The target is replication factor A protein 3 from Chloropicon.

Target sequence: MESGMDCSEPTPRVNYDIMQRYIGRKVRLVCKVEEWSGDSLKASTCDGQTVFIKPKQGSQYDTQFVEIEGVVENNTTVQEESYTAFGDSFDMQNYNKLCELSNGPVQELFL

Starting minibinder sequence: GEPLQRYLLRITIEKNGELKSRFVFEVRRSDRKVRDGAPIIVREFAADMDPDTEVFVDVENLDTGEEFRTEAVR

A model of the two together, with the target as the first chain:
């Protein structure tokens, strides 16, 4: 029994290019930490673009790679709602391909 | 239509026997969508990878306990 709406759709995993489709919406974005000031995170995406993360109160980005779950506020800015530390080693190229597949050829499986 | 079930999908990429990436998803989809999608994931990941890289997707149906694996043809 399937309705016309997919109630189980997860939050999309995005790279910078895909993120542009989701302004105003919640996404998952893996970030390589470039500069962290406590007030703003400057980060690189898995497709090589610079973004700025507004931290949630109390967040501390202590590893090189973090996954940000948050709302895209504009072309370059995401407001964090939660994060997961991914450690200091992460394959951004493979993740970029996952982002593209999950928002393209297999999007009906993921979205 | 077809009933929705819970599936755990694990995408594994190994090179020379070493784990390079593993991505894990829980999705709620019909059996047909999962069985149609897993080979596409494997094929698309494998398309640009060198010949000593292995790609496979493990699928577990969390509602029935059934499992299967789809892997790239080298």
């Amino acid at each position: 029994m399937e309705s016309g709406m997919d109630c189980s759709e997860p939050t999309p995993r995005v790279n910078y290019d895909i993120m542009q489709r989701y302004i105003g919406r919640k996404v998952r974005l893996v970030c390589k930490v470039e500069e962290w000031s406590g007030d703003s995170l400057k980060a690189s995406t898995c497709d090589g673009q610079t973004v700025f993360i507004k931290p949630k109160q109390g967040s501390q980005y202590d590893t090189q790679f973090v996954e940000i779950e948050g709302v895209v506020e504009n072309n370059t800015t995401v407001q964090e709602e939660s994060y997961t530390a991914f450690g200091d080693s992460f394959d951004m190229q493979n993740y970029n391909k996952l982002c593209e597949l999950s928002n393209g050829p297999v999007q009906e499986l993921f979205l | 239509g077809e009933p929705l079930q819970r599936y755990l999908l694990r995408i594994t990429i190994e090179k020379n026997g070493e784990l390079k990436s593993r991505f894990v998803f829980e999705v709620r989809r019909s059996d047909r969508k999962v069985r149609d999608g897993a080979p596409i994931i494997v094929r698309e990941f494998a398309a640009d990878m060198d010949p000593d890289t292995e790609v496979f997707v493990d699928v577990e149906n969390l509602d029935t306990g059934e499992e299967f694996r789809t892997e790239a043809v080298r």

No experiment stands behind what follows: the structures and the binding outcomes are all computed predictions.

## Candidate 1: L9V

Binder L9, on the first strand, packs against target L109. Relative to the starting design, L9V is predicted to strongly disfavor complex formation. Valine keeps no steady contact with the target, and binder V34 also loses L109. The shorter side chain probably cannot reach this hydrophobic partner, and the starting design is retained.

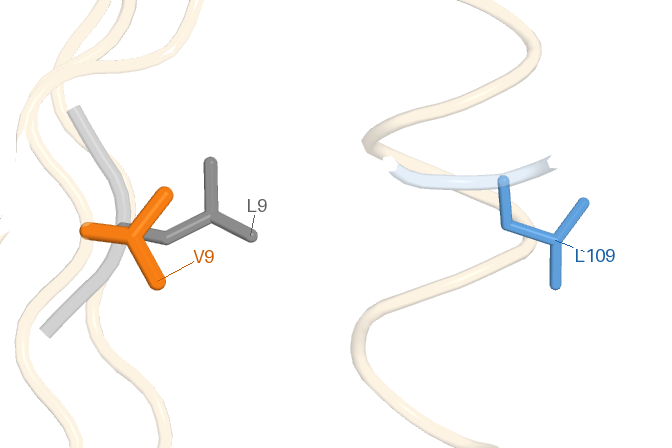
L9V beside target L109, with the old side chain in gray, the new in orange and target residues in blue. Throughout, dashed lines are the polar contacts of just the one model drawn; only those that persist from model to model count as bonds in the text.

## Candidate 2: D48V

D48, on the binder's helix, forms a salt bridge with target K97. Introduced into this binder, D48V is a large setback for predicted binding and is discarded. No reliable pose emerges. Valine gives up the charge and is probably too short to offer useful packing in exchange; its β-branching also suits a helix poorly.

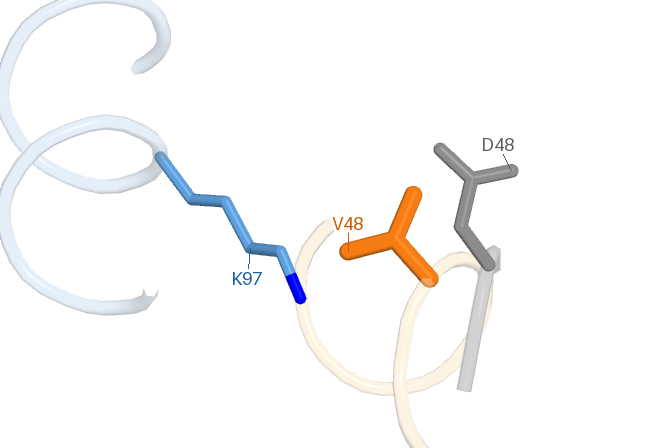
D48V with target K97.

## Candidate 3: I41L

Binder I41, also helical, rests against target V106 and F110. The expectation is that I41L strengthens binding. Leucine keeps these partners and adds target L109, while binder L9 gains target F110, although hydrogen bonds to target N94 and K97 disappear. Moving the branch farther from the backbone seems to fit this hydrophobic patch better. This becomes the best design so far.

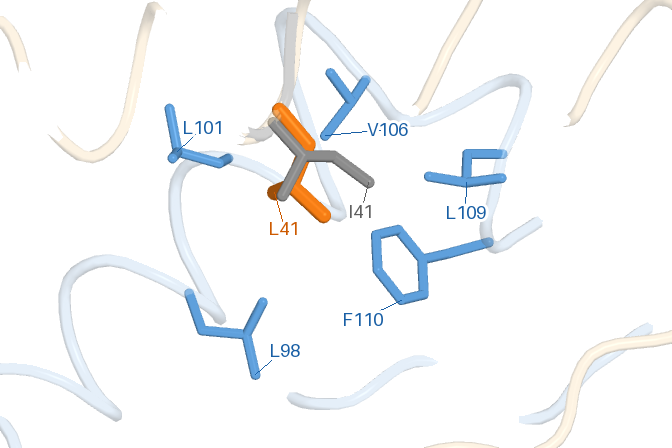
I41L among target L98, L101, V106, L109 and F110.

## Candidate 4: R29M

From the binder's second strand, R29 hydrogen-bonds to the target backbone from E108 to L111 and packs against L109 and L111. With R29M, the modelled hold on the target is much looser. Methionine lies against target E108 and L109, but its side chain cannot donate hydrogen bonds. The exposed backbone at the end of the target chain apparently needs a donor, so arginine stays.

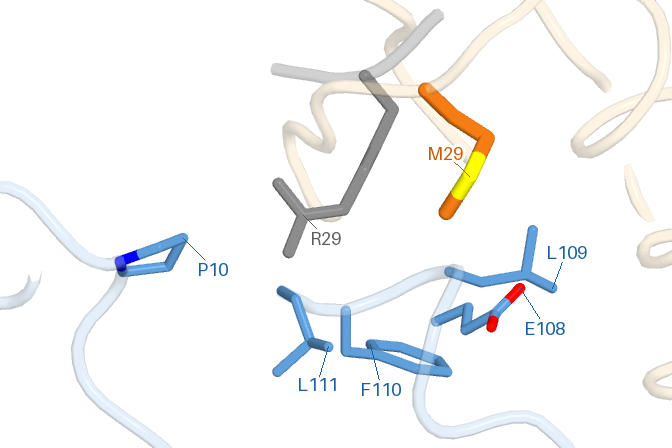
R29M with target P10 and E108 to L111.

## Candidate 5: F23L and M49S

Binder F23, on the second strand, packs against target F90, N94 and Y95, while binder M49, in a loop, only grazes target N94 and K97. Once F23L and M49S are introduced, the design is predicted to be a far weaker binder, and neither is kept. The complex has no dependable pose. Losing a ring beside the target's aromatic residues is a plausible cause, though the mutations are not separated.

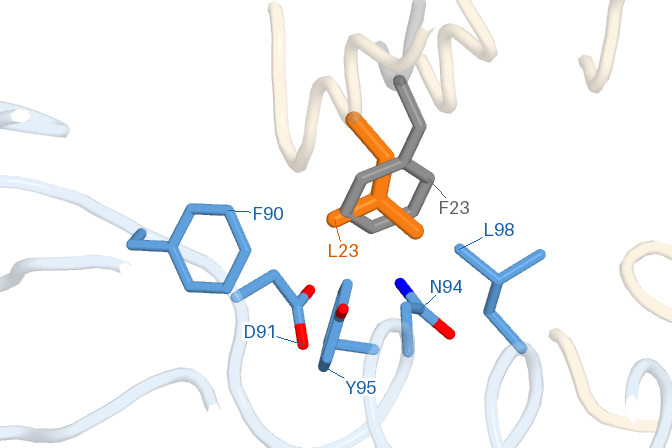
F23L near target F90, D91, N94, Y95 and L98.

## Candidate 6: I11L and L41Y

Binder I11, on the first strand, lightly brushes target L98, and binder L41 packs against target V106, L109 and F110. Relative to the best design so far, I11L with L41Y seems to strongly disfavor complex formation in the model. L11 remains marginal, while Y41 trades target L109 for L101 and L111 and hydrogen-bonds to S102. The pose shifts, and binder L9, I13 and F25 lose contacts. Tyrosine may be too bulky here, and the pair is dropped.

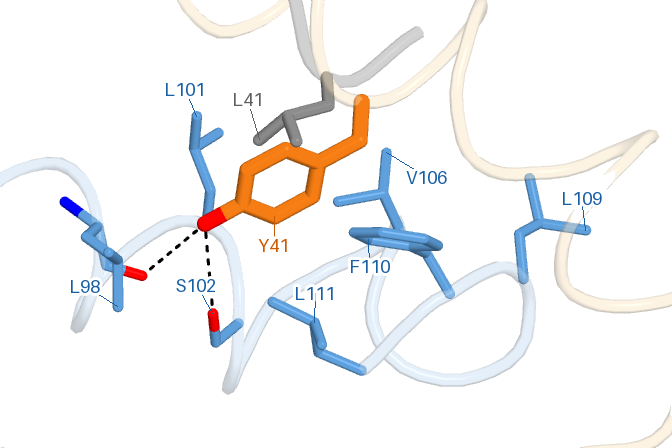
L41Y with target L98, L101, S102, V106 and L109 to L111.

## Candidate 7: L4F and V34A

Binder L4, in a loop, scarcely meets target M5 and D6, whereas helical V34 packs against target L109. Together, L4F and V34A are a major setback for computed binding and are not retained. The binder adopts a different pose, with F4 against target T84, A85 and F86, and A34 without a steady partner. The new ring may favor a competing site, or alanine may weaken the original one.

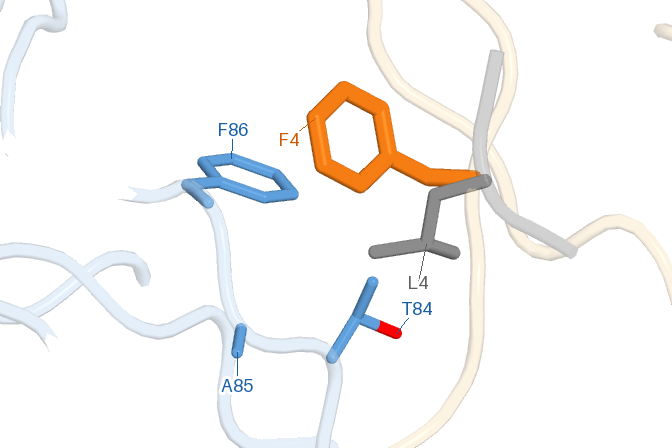
L4F with target T84, A85 and F86, the old binder laid onto the new pose.

## Candidate 8: F25M and A38N

Binder F25, on the second strand, contacts target R13, Y95, L98 and F110; helical A38 only skims target L109. The prediction is that F25M with A38N greatly weakens binding, so both are set aside. No convincing pose is found. Flexible methionine may replace the broad ring poorly, and asparagine brings a polar group near a hydrophobic surface. Either could be responsible.

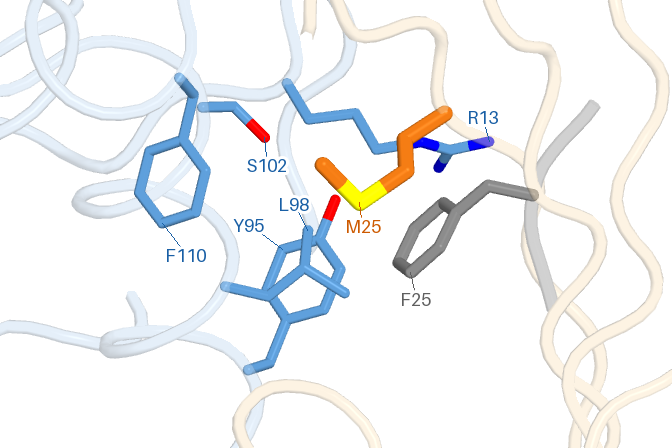
F25M amid target R13, Y95, L98, S102 and F110.

## Candidate 9: G37W and D48M

On the binder's helix, G37 hardly touches target V106 and L109, and D48 still pairs with target K97. With G37W and D48M, the predicted hold on the target is tighter. W37 packs against target V106, E108 and L109, while M48 packs against K97 and L101 and hydrogen-bonds to K97 through its backbone.

Tryptophan probably covers surface that glycine leaves bare, and methionine, unlike valine, may be long enough to replace the salt bridge with packing. Their individual contributions are unresolved, and both enter the best design so far.

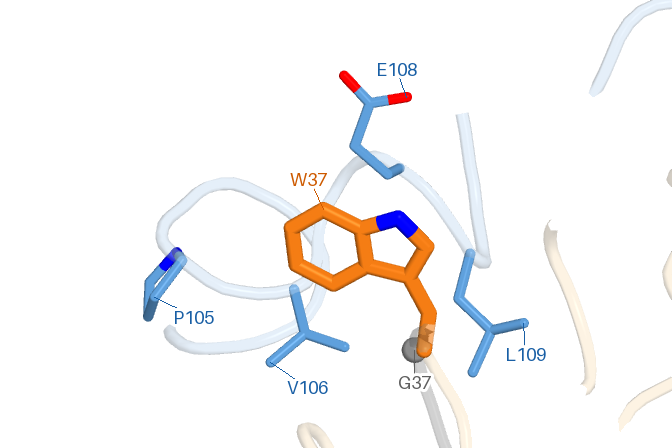
G37W against target P105, V106, E108 and L109.

## Candidate 10: A38K and F45W

Binder A38 sits at the edge of target L109, while F45, farther along the helix, packs against target N94, K97, L98 and L101. Once A38K and F45W are introduced, the design is expected to bind far more weakly. K38 finds no steady partner, W45 loses target N94, and binder I11 and F23 lose target L98. The larger ring may crowd its neighbors, although the lysine could also contribute. Neither mutation is kept.

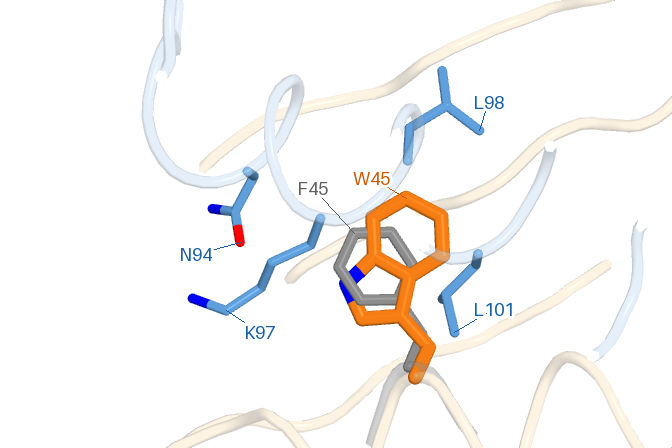
F45W with target N94, K97, L98 and L101.

## Candidate 11: I40R

Helical binder residue I40 now makes only glancing contact with target V106. Relative to the best design so far, I40R is predicted to leave complex formation essentially unaffected. Arginine is just as marginal, suggesting that this position lies far enough out to tolerate a charge. Isoleucine is retained.

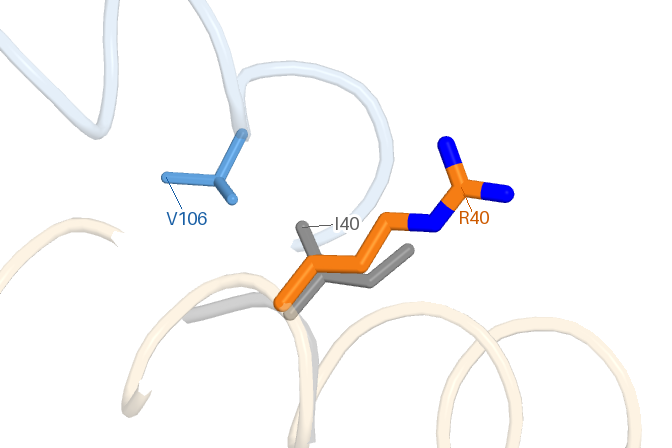
I40R beside target V106.

## Candidate 12: F23I and M49K

Binder F23 lies against target F90, N94, Y95 and L98, and binder M49 now packs against target N94 and K97. Introduced together, F23I and M49K are a severe setback for modelled binding and are discarded. The pose cannot be assigned with confidence. As in candidate 5, an aliphatic residue may fail to replace the ring, but position 49 again changes too, and lysine there could repel target K97.

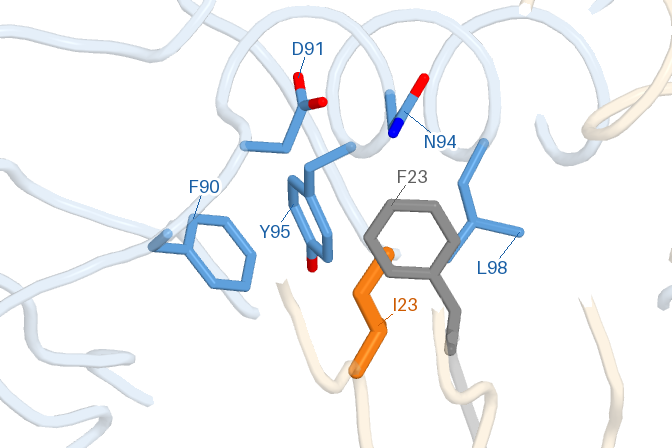
F23I near target F90, D91, N94, Y95 and L98.

## Candidate 13: R28Y and F45E

Binder R28, on the second strand, has no steady target contact, whereas binder F45 covers target N94, K97, L98 and L101. The expectation is that R28Y with F45E sharply weakens binding. No trustworthy pose results, and the pair is dropped. Placing a carboxylate against the target's leucines is the likelier cost, even with K97 nearby, though tyrosine's effect is not isolated.

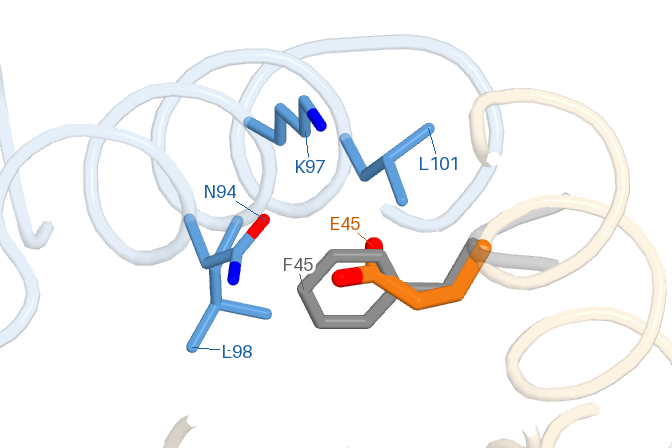
F45E with target N94, K97, L98 and L101, the variant laid onto the earlier design's pose.

## Candidate 14: I11L and K20Q

Binder I11 now packs against target L98, and K20, on the binder's second strand, grazes target D91 and N94. With I11L and K20Q, the computed hold on the target is tighter, and both pass into the best design so far. L11 and Q20 touch the target only faintly. Binder S21 regains a hydrogen bond to target N94, but L9, I13 and M48 each lose an interaction, so the contacts do not readily explain the gain. The presence of I11L here does suggest that L41Y was the main liability in candidate 6.

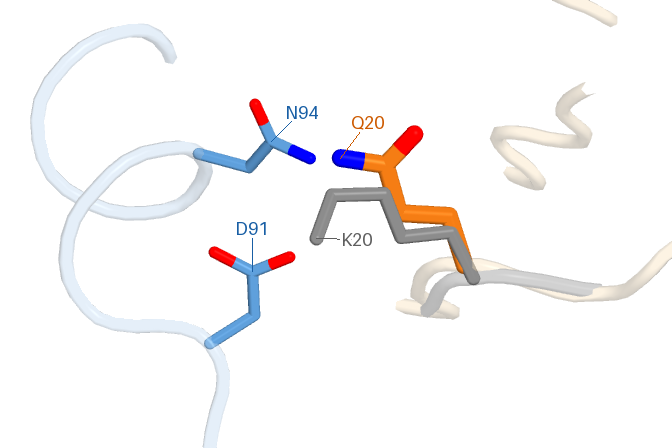
K20Q near target D91 and N94.

## Candidate 15: R29K and M49Q

Binder R29 hydrogen-bonds to the target backbone from E108 to L111, and binder M49 packs against target K97. Once R29K and M49Q are introduced, the design is predicted to bind about as tightly as before, and it is not carried forward. K29 keeps the bonds to the backbone of target E108 and L111, while Q49 hydrogen-bonds to target N94. Lysine seems to preserve the donor role that methionine cannot, though glutamine may offset some loss.

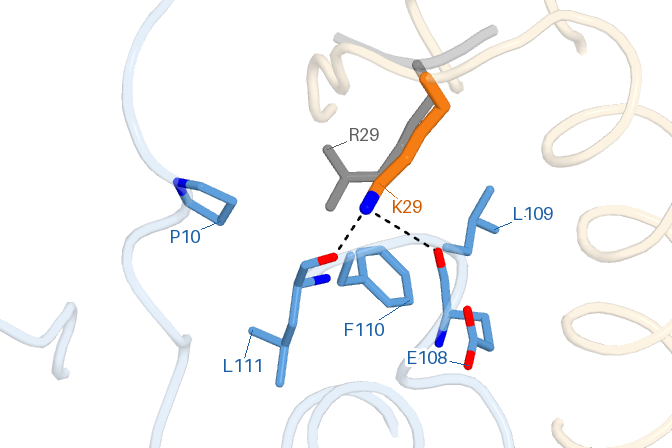
R29K with target P10 and E108 to L111.

## Candidate 16: R28Y and F45H

Binder R28 lies at the fringe of target D6 and C7, and binder F45 still packs against target N94, K97, L98 and L101. Relative to the best design so far, R28Y with F45H is predicted to disfavor complex formation, and neither is kept. Y28 only brushes target C7, H45 loses target L98, and binder S21 loses its hydrogen bond to target N94. Histidine is probably too small and polar here. With R28Y common to both, the milder penalty than in candidate 13 suggests that it suits the site better than glutamate.

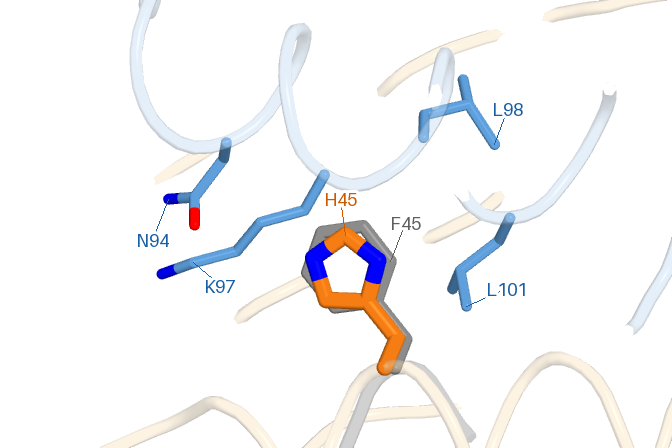
F45H with target N94, K97, L98 and L101.

## Candidate 17: I40M and M49F

Binder I40 remains peripheral to target V106, and binder M49 rests on target K97. Introduced into this binder, I40M and M49F are a setback for predicted binding and are not adopted. M40 stays peripheral, while F49 packs against target N94 as well as K97. These contacts offer no clear reason for the decline.

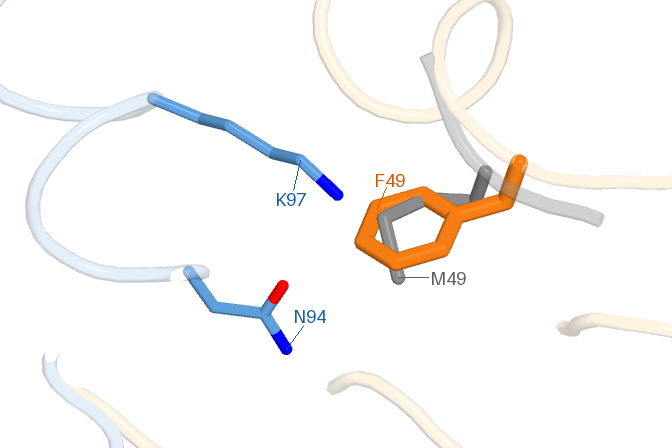
M49F beside target N94 and K97.

## What the predictions favor

The best design overall is candidate 14, which carries I11L, K20Q, G37W, I41L and D48M. It is predicted to bind far better than the starting design, with a confidently modelled interface.

Final sequence: GEPLQRYLLRLTIEKNGELQSRFVFEVRRSDRKVRDWAPILVREFAAMMDPDTEVFVDVENLDTGEEFRTEAVR

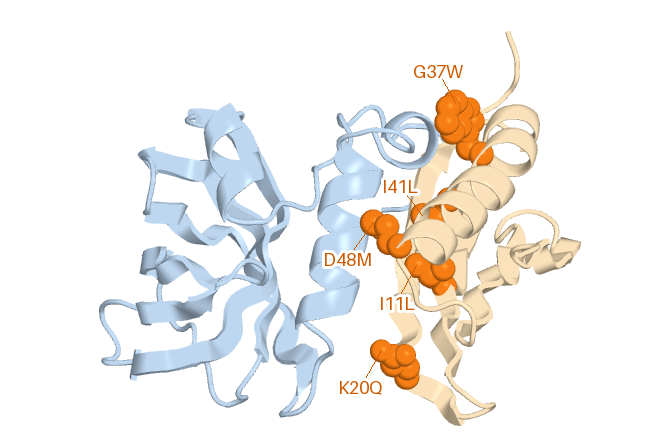
The final complex, with the target in pale blue, the binder in pale orange and side chains that differ from the start as orange spheres.

The predictions favor broad hydrophobic coverage of the target's C-terminal helices. Around target V106, L109 and F110, this means leucine at binder positions 9 and 41, with tryptophan at 37. Around target L98, it means phenylalanine at binder positions 23, 25 and 45, although these were only varied alongside other mutations. A long nonpolar side chain at binder position 48 can lie along target K97 and L101 in place of a salt bridge.

Polar contacts flank this core. Binder position 29 favors a long, positively charged donor, arginine or perhaps lysine, for the target's terminal backbone. In the final model, binder S21 also hydrogen-bonds to target D91 and N94, and binder K33 forms a salt bridge with target E108.

The predictions argue against valine at binder positions 9 and 48 and against removing the donor at 29. With less certainty, they also disfavor tyrosine at 41, loss of the rings at 23 and 25, and larger, polar or charged replacements at 45.